Nanobody variants against uroporphyrin-III C-methyltransferase

Target, uroporphyrin-III C-methyltransferase from Corynebacterium: MSIHIAKVHDVLKGERTFGTTILVDRLWPRGVKKADLNPDLWLKGVAPSTELRTWFHHEPEKFEEFTTRYAAELDGCSSPDLQTLIDATSHPLTLLYGAADREHNHAIVLAQWLNERCLP

Starting nanobody, numbered sequentially along the chain: QVQLQESGGGSVQAGGSLKLSCAASGRISRVFGIGWFRQAPGQDREFVATIGYSGRTKYADSVKGRFTISRDNAKNTGYLQMNSLKPEDTAVYYCAARILLPGRTQELYLYWGQGTQVTVSS

Predicted structure:
């Protein structure tokens, strides 16, 4: 399993991606043309609920609790997008996210959740 | 850079206990999985135990009920409590961790410790 994580705006500025590119935001990033980003997949069904995202409000001090709550949402997630993402882990992939904070965002938690399902 | 430092190895009599530690240090975004593998002379490296960030665990059948893996996420450290040790547990024990590095494109890398000797005498 080879998982990379990249911010949408960094990719638009030329940052390299690896493998299948997968946007994991619920909403398309504001002001970004589809042709400029051109992800292989947009799996909005794996993104955090609106309620959880609003509660988190990009506050780093809440990130550990956000991690627990988002992982619980993923454990109970019935969206076909989650199965599509799980299947995509058989090849290298890059998770794309729009949030500003590179160290405290949902793509990190999603990568962690995927990694835990593949523990040896 | 990133390093994994093992500690806690040594020699014990059969039936004894040891606790191994594995501390990750360096420029780290997050330590995902932490695990232990072991290698006896002339043998392939074998899986012992692993623990995810959330505390989910998996053990090799040969150590179930005797070994307990745990972690302290604030310290980026994993622990392996080894009880009821047998001479067959004699090996070099290696810590391994999947670590997310900071940066514009973050990558998940597998790191290995240098190994710590565990010797169980009859």
């Amino acid at each position: 399993m080879s998982i990379h994580i990249a911010k949408v705006h960094d990719v638009l500025k030329g940052e390299r991606t690896f493998g299948t590119t997968i946007l994991v935001d619920r909403l398309w990033p504001r002001g970004v043309k589809k042709a400029d980003l051109n992800p292989d997949l947009w799996l909005k069904g794996v993104a955090p609920s609106t309620e959880l995202r609003t509660w988190f409000h990009h506050e780093p001090e809440k990130f550990e609790e956000f991690t627990t709550r988002y992982a619980a949402e993923l454990d109970g997630c019935s969206s076909p997008d989650l199965q599509t993402l799980i299947d995509a882990t058989s090849h290298p992939l890059t998770l794309l996210y729009g949030a500003a904070d590179r160290e405290h965002n949902h793509a990190i938690v999603l990568a962690q959740w995927l990694n835990e399902r593949c523990l040896p | 850079q990133v390093q994994l430092q093992e500690s806690g190895g040594g020699s014990v009599q059969a039936g004894g206990s040891l606790k191994l530690s594995c501390a990750a240090s360096g420029r780290i975004s997050r330590v995902f999985g932490i695990g232990w593998f072991r290698q006896a002379p002339g043998q392939d490296r074998e899986f012992v135990a692993t623990i995810g960030y959330s505390g989910r665990t998996k053990y090799a059948d040969s150590v179930k009920g005797r070994f307990t893996i745990s972690r302290d996420n604030a310290k980026n450290t994993g622990y392996l409590q080894m009880n009821s040790l047998k001479p067959e547990d004699t090996a070099v024990y290696y810590c391994a961790a999947r670590i997310l590095l900071p940066g514009r494109t973050q990558e998940l890398y597998l790191y290995w410790g240098q190994g710590t000797q565990v010797t169980v005498s009859s």

All structures and binding outcomes here are computed predictions, not measurements.

Variant 1. The change is p.Phe32Tyr in the binder's CDR1, where the phenylalanine rests against target Ile108, Ala111, Gln112 and Asn115. The variant is a far poorer predicted binder than the starting design, which remains the current lead. Tyr32 keeps only the contact with Gln112. The site probably lacks room for the added hydroxyl or a way to satisfy its polarity.

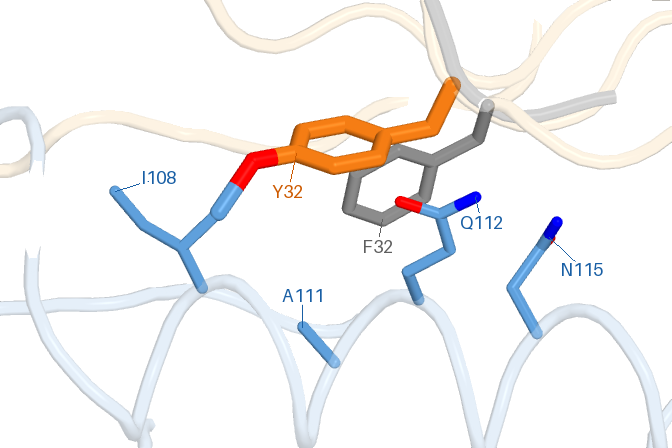
The p.Phe32Tyr change beside target Ile108, Ala111, Gln112 and Asn115, with the old side chain gray, the new one orange and target residues blue. Dashes in these pictures mark polar contacts in a single prediction; only those that persist from model to model count as bonds in the text.

Variant 2. In CDR3, p.Gln106Glu replaces a glutamine that forms a backbone-to-backbone hydrogen bond with target Ile5 and also bonds to the backbone of target Arg102. A far poorer predicted binder results. Glu106 keeps the Ile5 bond and touches target Ile108, but the Arg102 bond disappears, as does one between binder Ser29 and target Glu103. A negative charge is probably costly between hydrophobic Ile108 and acidic Glu103.

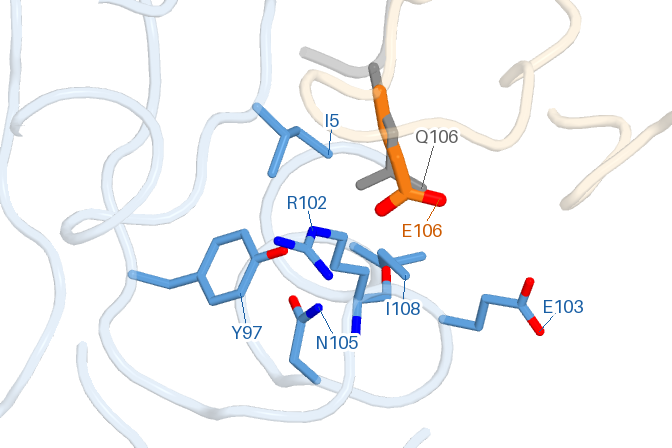
The p.Gln106Glu change with target Ile5, Arg102, Glu103 and Ile108.

Variant 3. Binder Ser54 in CDR2 hydrogen-bonds to target Glu116 through both backbone and side chain, and p.Ser54Asp replaces it. This is a far poorer predicted binder, with no reliable placement on the target. The likely cause is that a hydroxyl able to donate a bond to Glu116 becomes a carboxylate that repels it.

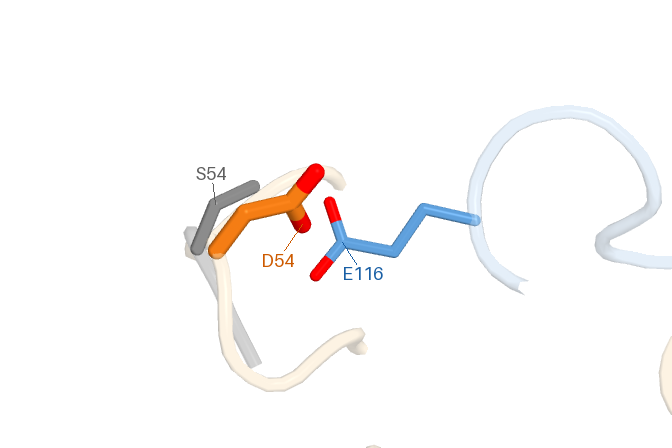
The p.Ser54Asp change, overlaid on the current lead's pose, near target Glu116.

Variant 4. The change p.Gly52Ser adds a side chain to a CDR2 position that only grazes target Glu116 and Leu119. The variant is a poorer predicted binder than the current lead. Ser52 contacts Glu116, but binder Tyr53 loses its backbone bond to that residue, while binder Phe32 and Phe47 lose touch with target Ile108 and Pro120, respectively. Even a small side chain may keep this loop from settling closely.

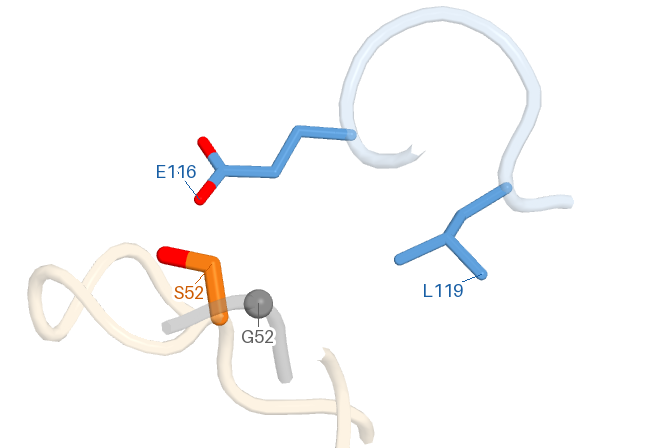
The p.Gly52Ser change with target Glu116 and Leu119.

Variant 5. With p.Tyr53Asp, CDR2 gives up a tyrosine that hydrogen-bonds to target Glu64, lies against Glu64 and Gln112, and bonds through its backbone to Glu116. The outcome is a far poorer predicted binder, and the modelled complex is uncertain. An aspartate would sit near both target glutamates, so charge repulsion is a plausible explanation.

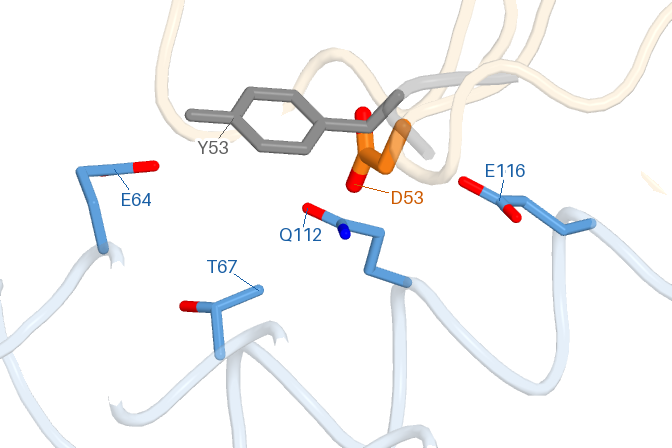
The p.Tyr53Asp change, overlaid on the current lead's pose, with target Glu64, Thr67, Gln112 and Glu116.

Variant 6. The change p.Gln106Met replaces the CDR3 glutamine that bonds to the backbones of target Ile5 and Arg102. This variant is a better predicted binder and becomes the current lead. Met106 preserves the backbone pairing with Ile5 and lies against target Glu103 and Ile108. Elsewhere, binder Arg30 gains a hydrogen bond to target Thr67, and binder Phe32 loses contact with Ile108. An uncharged, hydrophobic side chain appears to suit this spot well enough to outweigh the lost Arg102 bond.

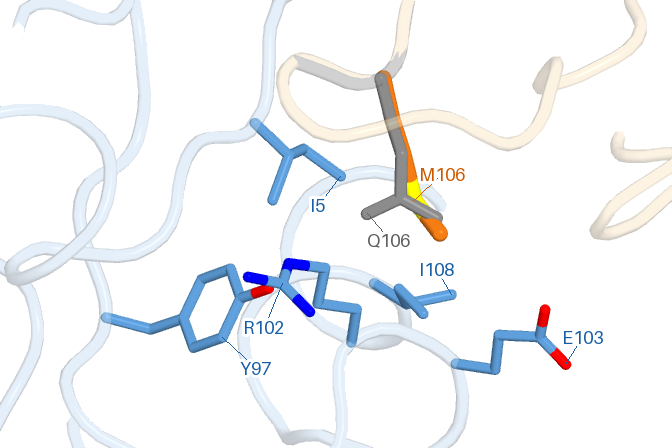
The p.Gln106Met change with target Ile5, Arg102, Glu103 and Ile108.

Variant 7. On the Met106 background, p.Tyr53Trp replaces a binder tyrosine that bonds to target Glu64, touches Thr67 and Gln112, and makes a backbone bond to Glu116. It yields a poorer predicted binder. Trp53 keeps the Gln112 and Glu116 interactions but loses those with Glu64 and Thr67, and binder Arg30 also lets go of Thr67. The larger ring may disturb the local arrangement in this particular background.

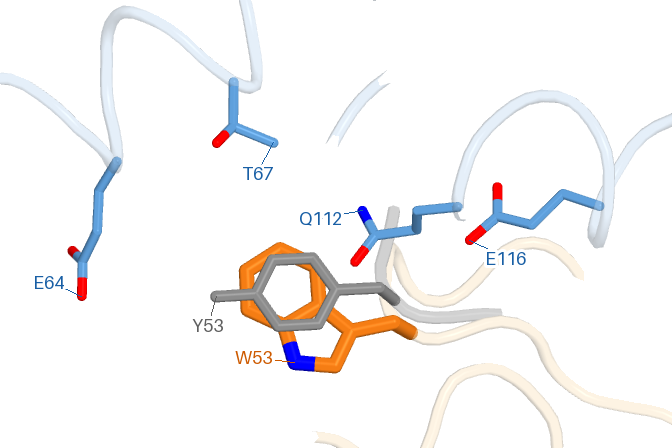
The p.Tyr53Trp change with target Glu64, Thr67, Gln112 and Glu116.

Variant 8. The change p.Arg104Glu reverses the charge of a CDR3 residue that touches target Asp10 and Glu15 while lying close to the like-charged target Arg102. Against the current lead, this is a poorer predicted binder. Glu104 stays against Glu15, now with matching charges, and leaves Asp10; binder Thr105 loses contact with target Phe18. The reversal probably trades one repulsion for a more damaging one.

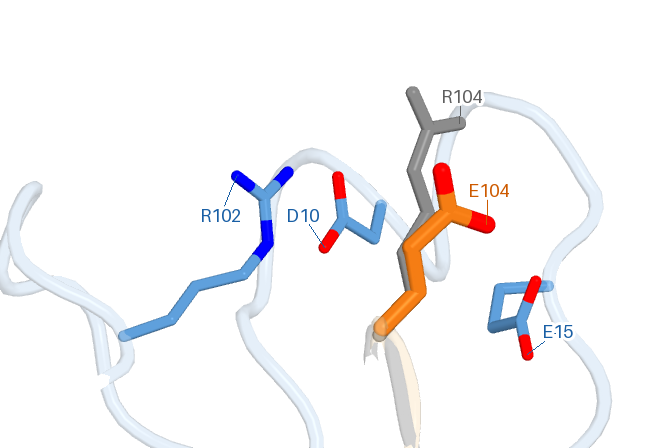
The p.Arg104Glu change with target Asp10, Glu15 and Arg102.

Variant 9. At the same binder position, p.Arg104Pro replaces the arginine that lies along target Asp10 and Glu15. The variant is a far poorer predicted binder, for which no dependable binding mode emerges. Proline removes the positive charge and restricts the backbone, which may prevent CDR3 from taking the shape needed to meet the target's strand around Ile5.

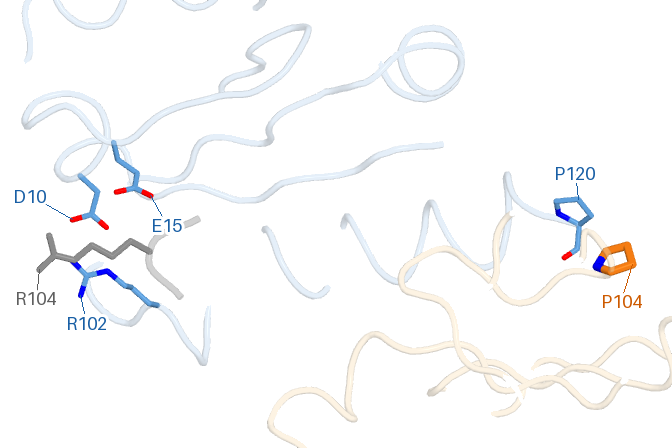
The p.Arg104Pro change, overlaid on the current lead's pose, with target Asp10, Glu15 and Arg102.

Variant 10. Near the start of CDR3, p.Arg98Tyr replaces an arginine that makes only glancing contact with target Asn115. A better predicted binder results and takes over as the current lead, now carrying Tyr98 and Met106. Tyr98 rests against target Asn115 and Leu119, and the backbone of binder Gly33 gains a hydrogen bond to Asn115. Binder Arg104 and Thr105 lose their respective contacts with target Asp10 and Phe18. The ring likely covers a stretch of target surface that the arginine left largely unused.

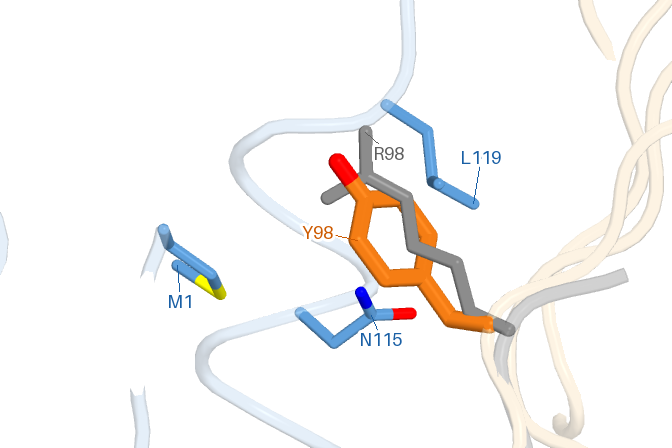
The p.Arg98Tyr change with target Met1, Asn115 and Leu119.

Variant 11. In the current lead, binder Tyr53 bonds to target Glu64 and touches Gln112; the change is p.Tyr53His. Predicted binding is about the same, so the tyrosine stays. His53 both contacts and hydrogen-bonds to Gln112 and makes a backbone bond to target Glu116, while binder Ser29 bonds to target Glu103. These interactions may offset the missing Glu64 bond.

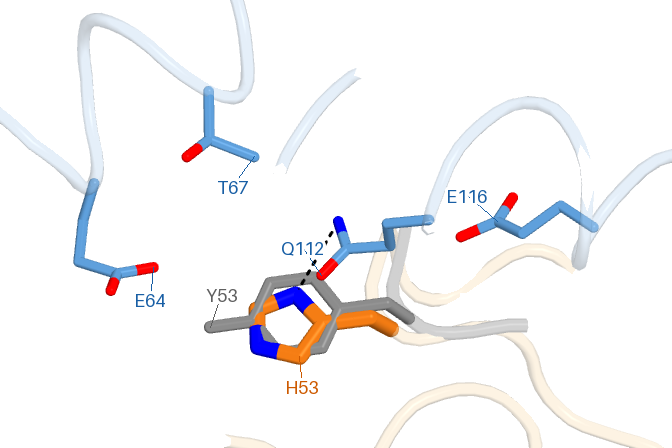
The p.Tyr53His change with target Glu64, Thr67, Gln112 and Glu116.

Variant 12. The change p.Met106Phe puts a ring in place of the binder methionine that pairs with the backbone of target Ile5 and touches Glu103 and Ile108. The variant is a comparable predicted binder and is not carried forward. Phe106 retains those interactions and adds packing against target Ile5 and Arg102, while binder Thr105 loses its packing against target Glu15. The site seems to accept either hydrophobic side chain, with no net reward for extra bulk.

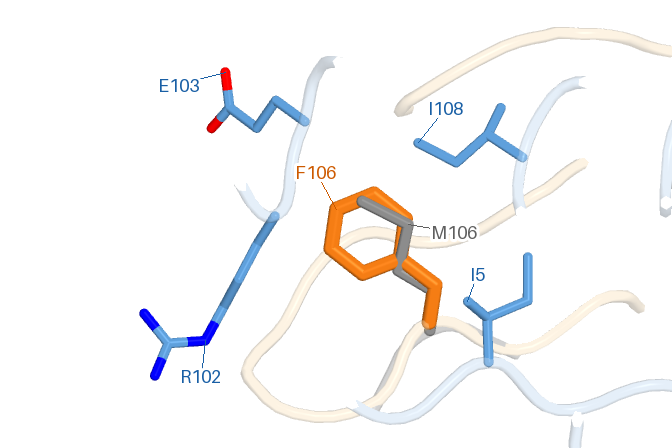
The p.Met106Phe change with target Ile5, Arg102, Glu103 and Ile108.

Variant 13. With p.Tyr53Leu, an aliphatic side chain replaces the binder tyrosine that meets target Glu64 and Gln112. This is neither a better nor a poorer predicted binder, and the current lead stands. Leu53 touches Gln112 and bonds through its backbone to target Glu116. Binder Arg30 loses its Glu64 salt bridge and Gln112 bond but reaches target Ile108, which binder Leu100 leaves. Binder Thr105 gains contact with target Ala6, and binder Tyr109 bonds to target His4. The gains and losses appear to balance.

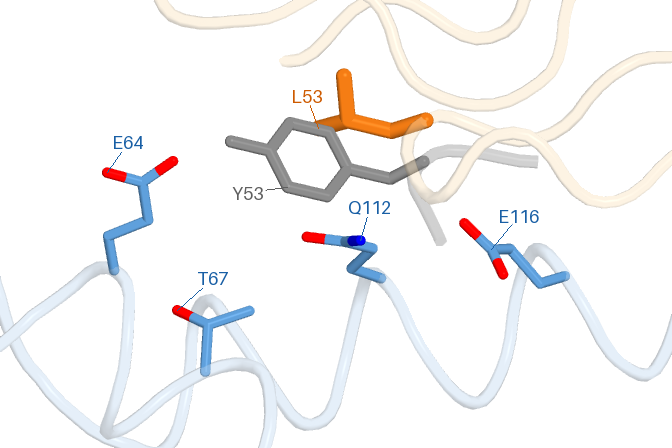
The p.Tyr53Leu change with target Glu64, Thr67, Gln112 and Glu116.

Variant 14. The change p.Lys58Val affects a CDR2 lysine that just brushes target Leu119 and Pro120. The result is a similar predicted binder, so Lys58 is retained. Val58 sits against Pro120, and binder Ser29 gains a bond to target Glu103. A small hydrophobic contact at the end of the target chain probably adds too little to matter.

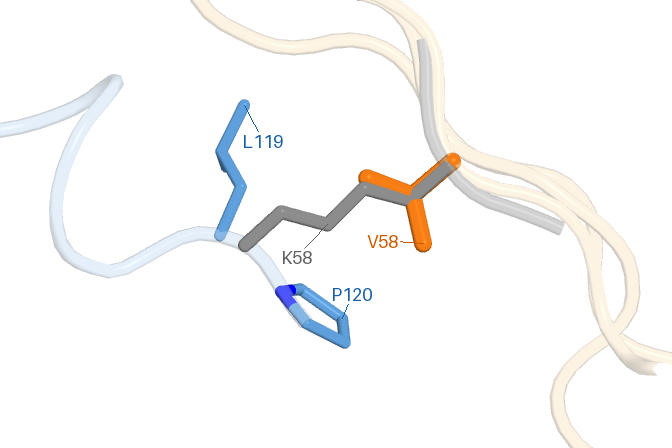
The p.Lys58Val change with target Leu119 and Pro120.

Variant 15. Back in CDR1, p.Phe32His replaces the ring that now lies against target Ala111, Gln112 and Asn115. The variant is a far poorer predicted binder and cannot be placed on the target with confidence. Histidine is smaller than phenylalanine and tyrosine is larger, but both are more polar, which suggests that this site needs a nonpolar ring.

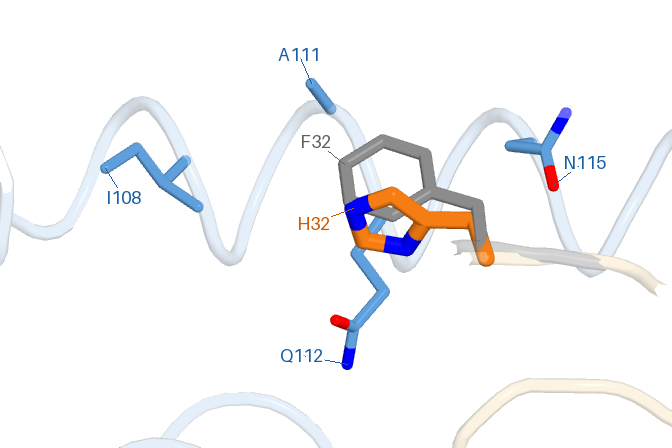
The p.Phe32His change, overlaid on the current lead's pose, with target Ile108, Ala111, Gln112 and Asn115.

Variant 16. The change p.Tyr53Trp is made again, now with Tyr98 present, replacing the binder tyrosine that bonds to target Glu64 and touches Gln112. This time it gives an equivalent predicted binder, leaving the current lead in place. Trp53 lies against target Thr67 and Gln112, and binder Arg104 regains contact with target Asp10. Unlike in variant 7, binder Arg30 keeps its Thr67 bond, so the cost of tryptophan seems to depend on the surrounding interface.

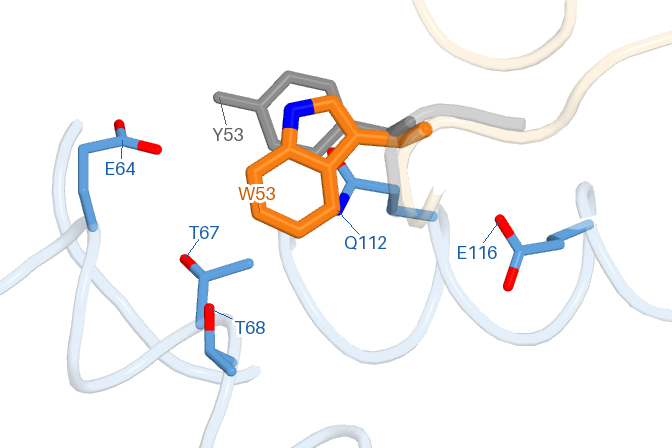
The p.Tyr53Trp change with target Glu64, Thr67, Thr68, Gln112 and Glu116.

Variant 17. In CDR3, p.Glu107Arg reverses the charge of a residue resting against target His4. Predicted binding is essentially unchanged, and the change is not kept. Arg107 touches His4 as the glutamate did, suggesting that this contact depends little on charge.

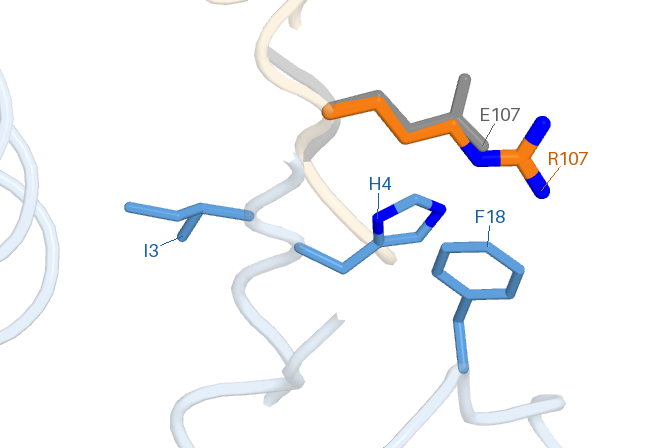
The p.Glu107Arg change with target Ile3, His4 and Phe18.

Variant 18. The change p.Tyr53Gly removes the binder side chain that bonds to target Glu64 and lies against Gln112. The variant is about as good a predicted binder as the current lead, which is retained. Gly53 makes only a backbone bond to target Glu116. The side chain thus seems dispensable in this background, and the earlier loss with aspartate more likely reflects added charge than a missing ring.

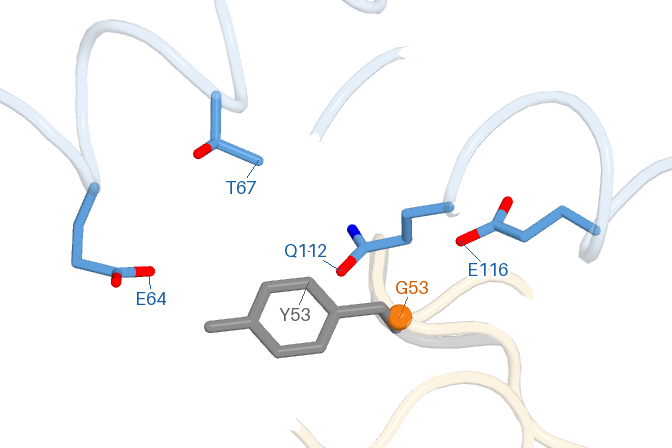
The p.Tyr53Gly change with target Glu64, Thr67, Gln112 and Glu116.

The best design overall is variant 10, which combines p.Gln106Met and p.Arg98Tyr. It is a far better predicted binder than the starting nanobody, and its interface is modelled with confidence.

Final sequence: QVQLQESGGGSVQAGGSLKLSCAASGRISRVFGIGWFRQAPGQDREFVATIGYSGRTKYADSVKGRFTISRDNAKNTGYLQMNSLKPEDTAVYYCAAYILLPGRTMELYLYWGQGTQVTVSS

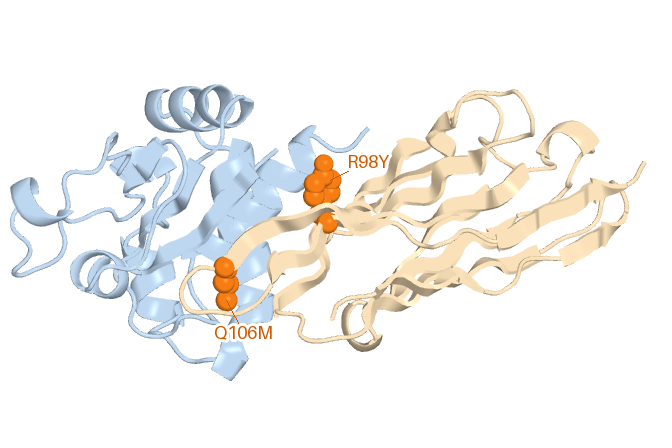
The whole final complex, with the target pale blue, the binder pale orange and the side chains that differ from the start as orange spheres.

The predictions favor a binder that grips both the target's N-terminal strand and its C-terminal helix. Along the strand, the backbones of binder Met106 and Leu108 pair with target Ile5 and Ile3, while binder Leu100 covers target Ile5 and Ile108. Binder position 106 does best with a hydrophobic side chain, either methionine or phenylalanine. Along the helix, the predictions favor phenylalanine at binder position 32 against target Ala111, Gln112 and Asn115, and tyrosine at 98 against target Asn115 and Leu119. They also favor glycine at 52 and serine at 54, which bonds to target Glu116. Binder Arg30 forms a salt bridge to target Glu64, although it was never varied.

Binder position 53 accepts varied uncharged residues once Tyr98 is present, and positions 58 and 107 tolerate the changes tried. The changes to avoid, according to the predictions, are a more polar ring at 32, serine at 52, proline at 104, and acidic side chains at 53, 54, 104 or 106, all of which lie near glutamates on the target.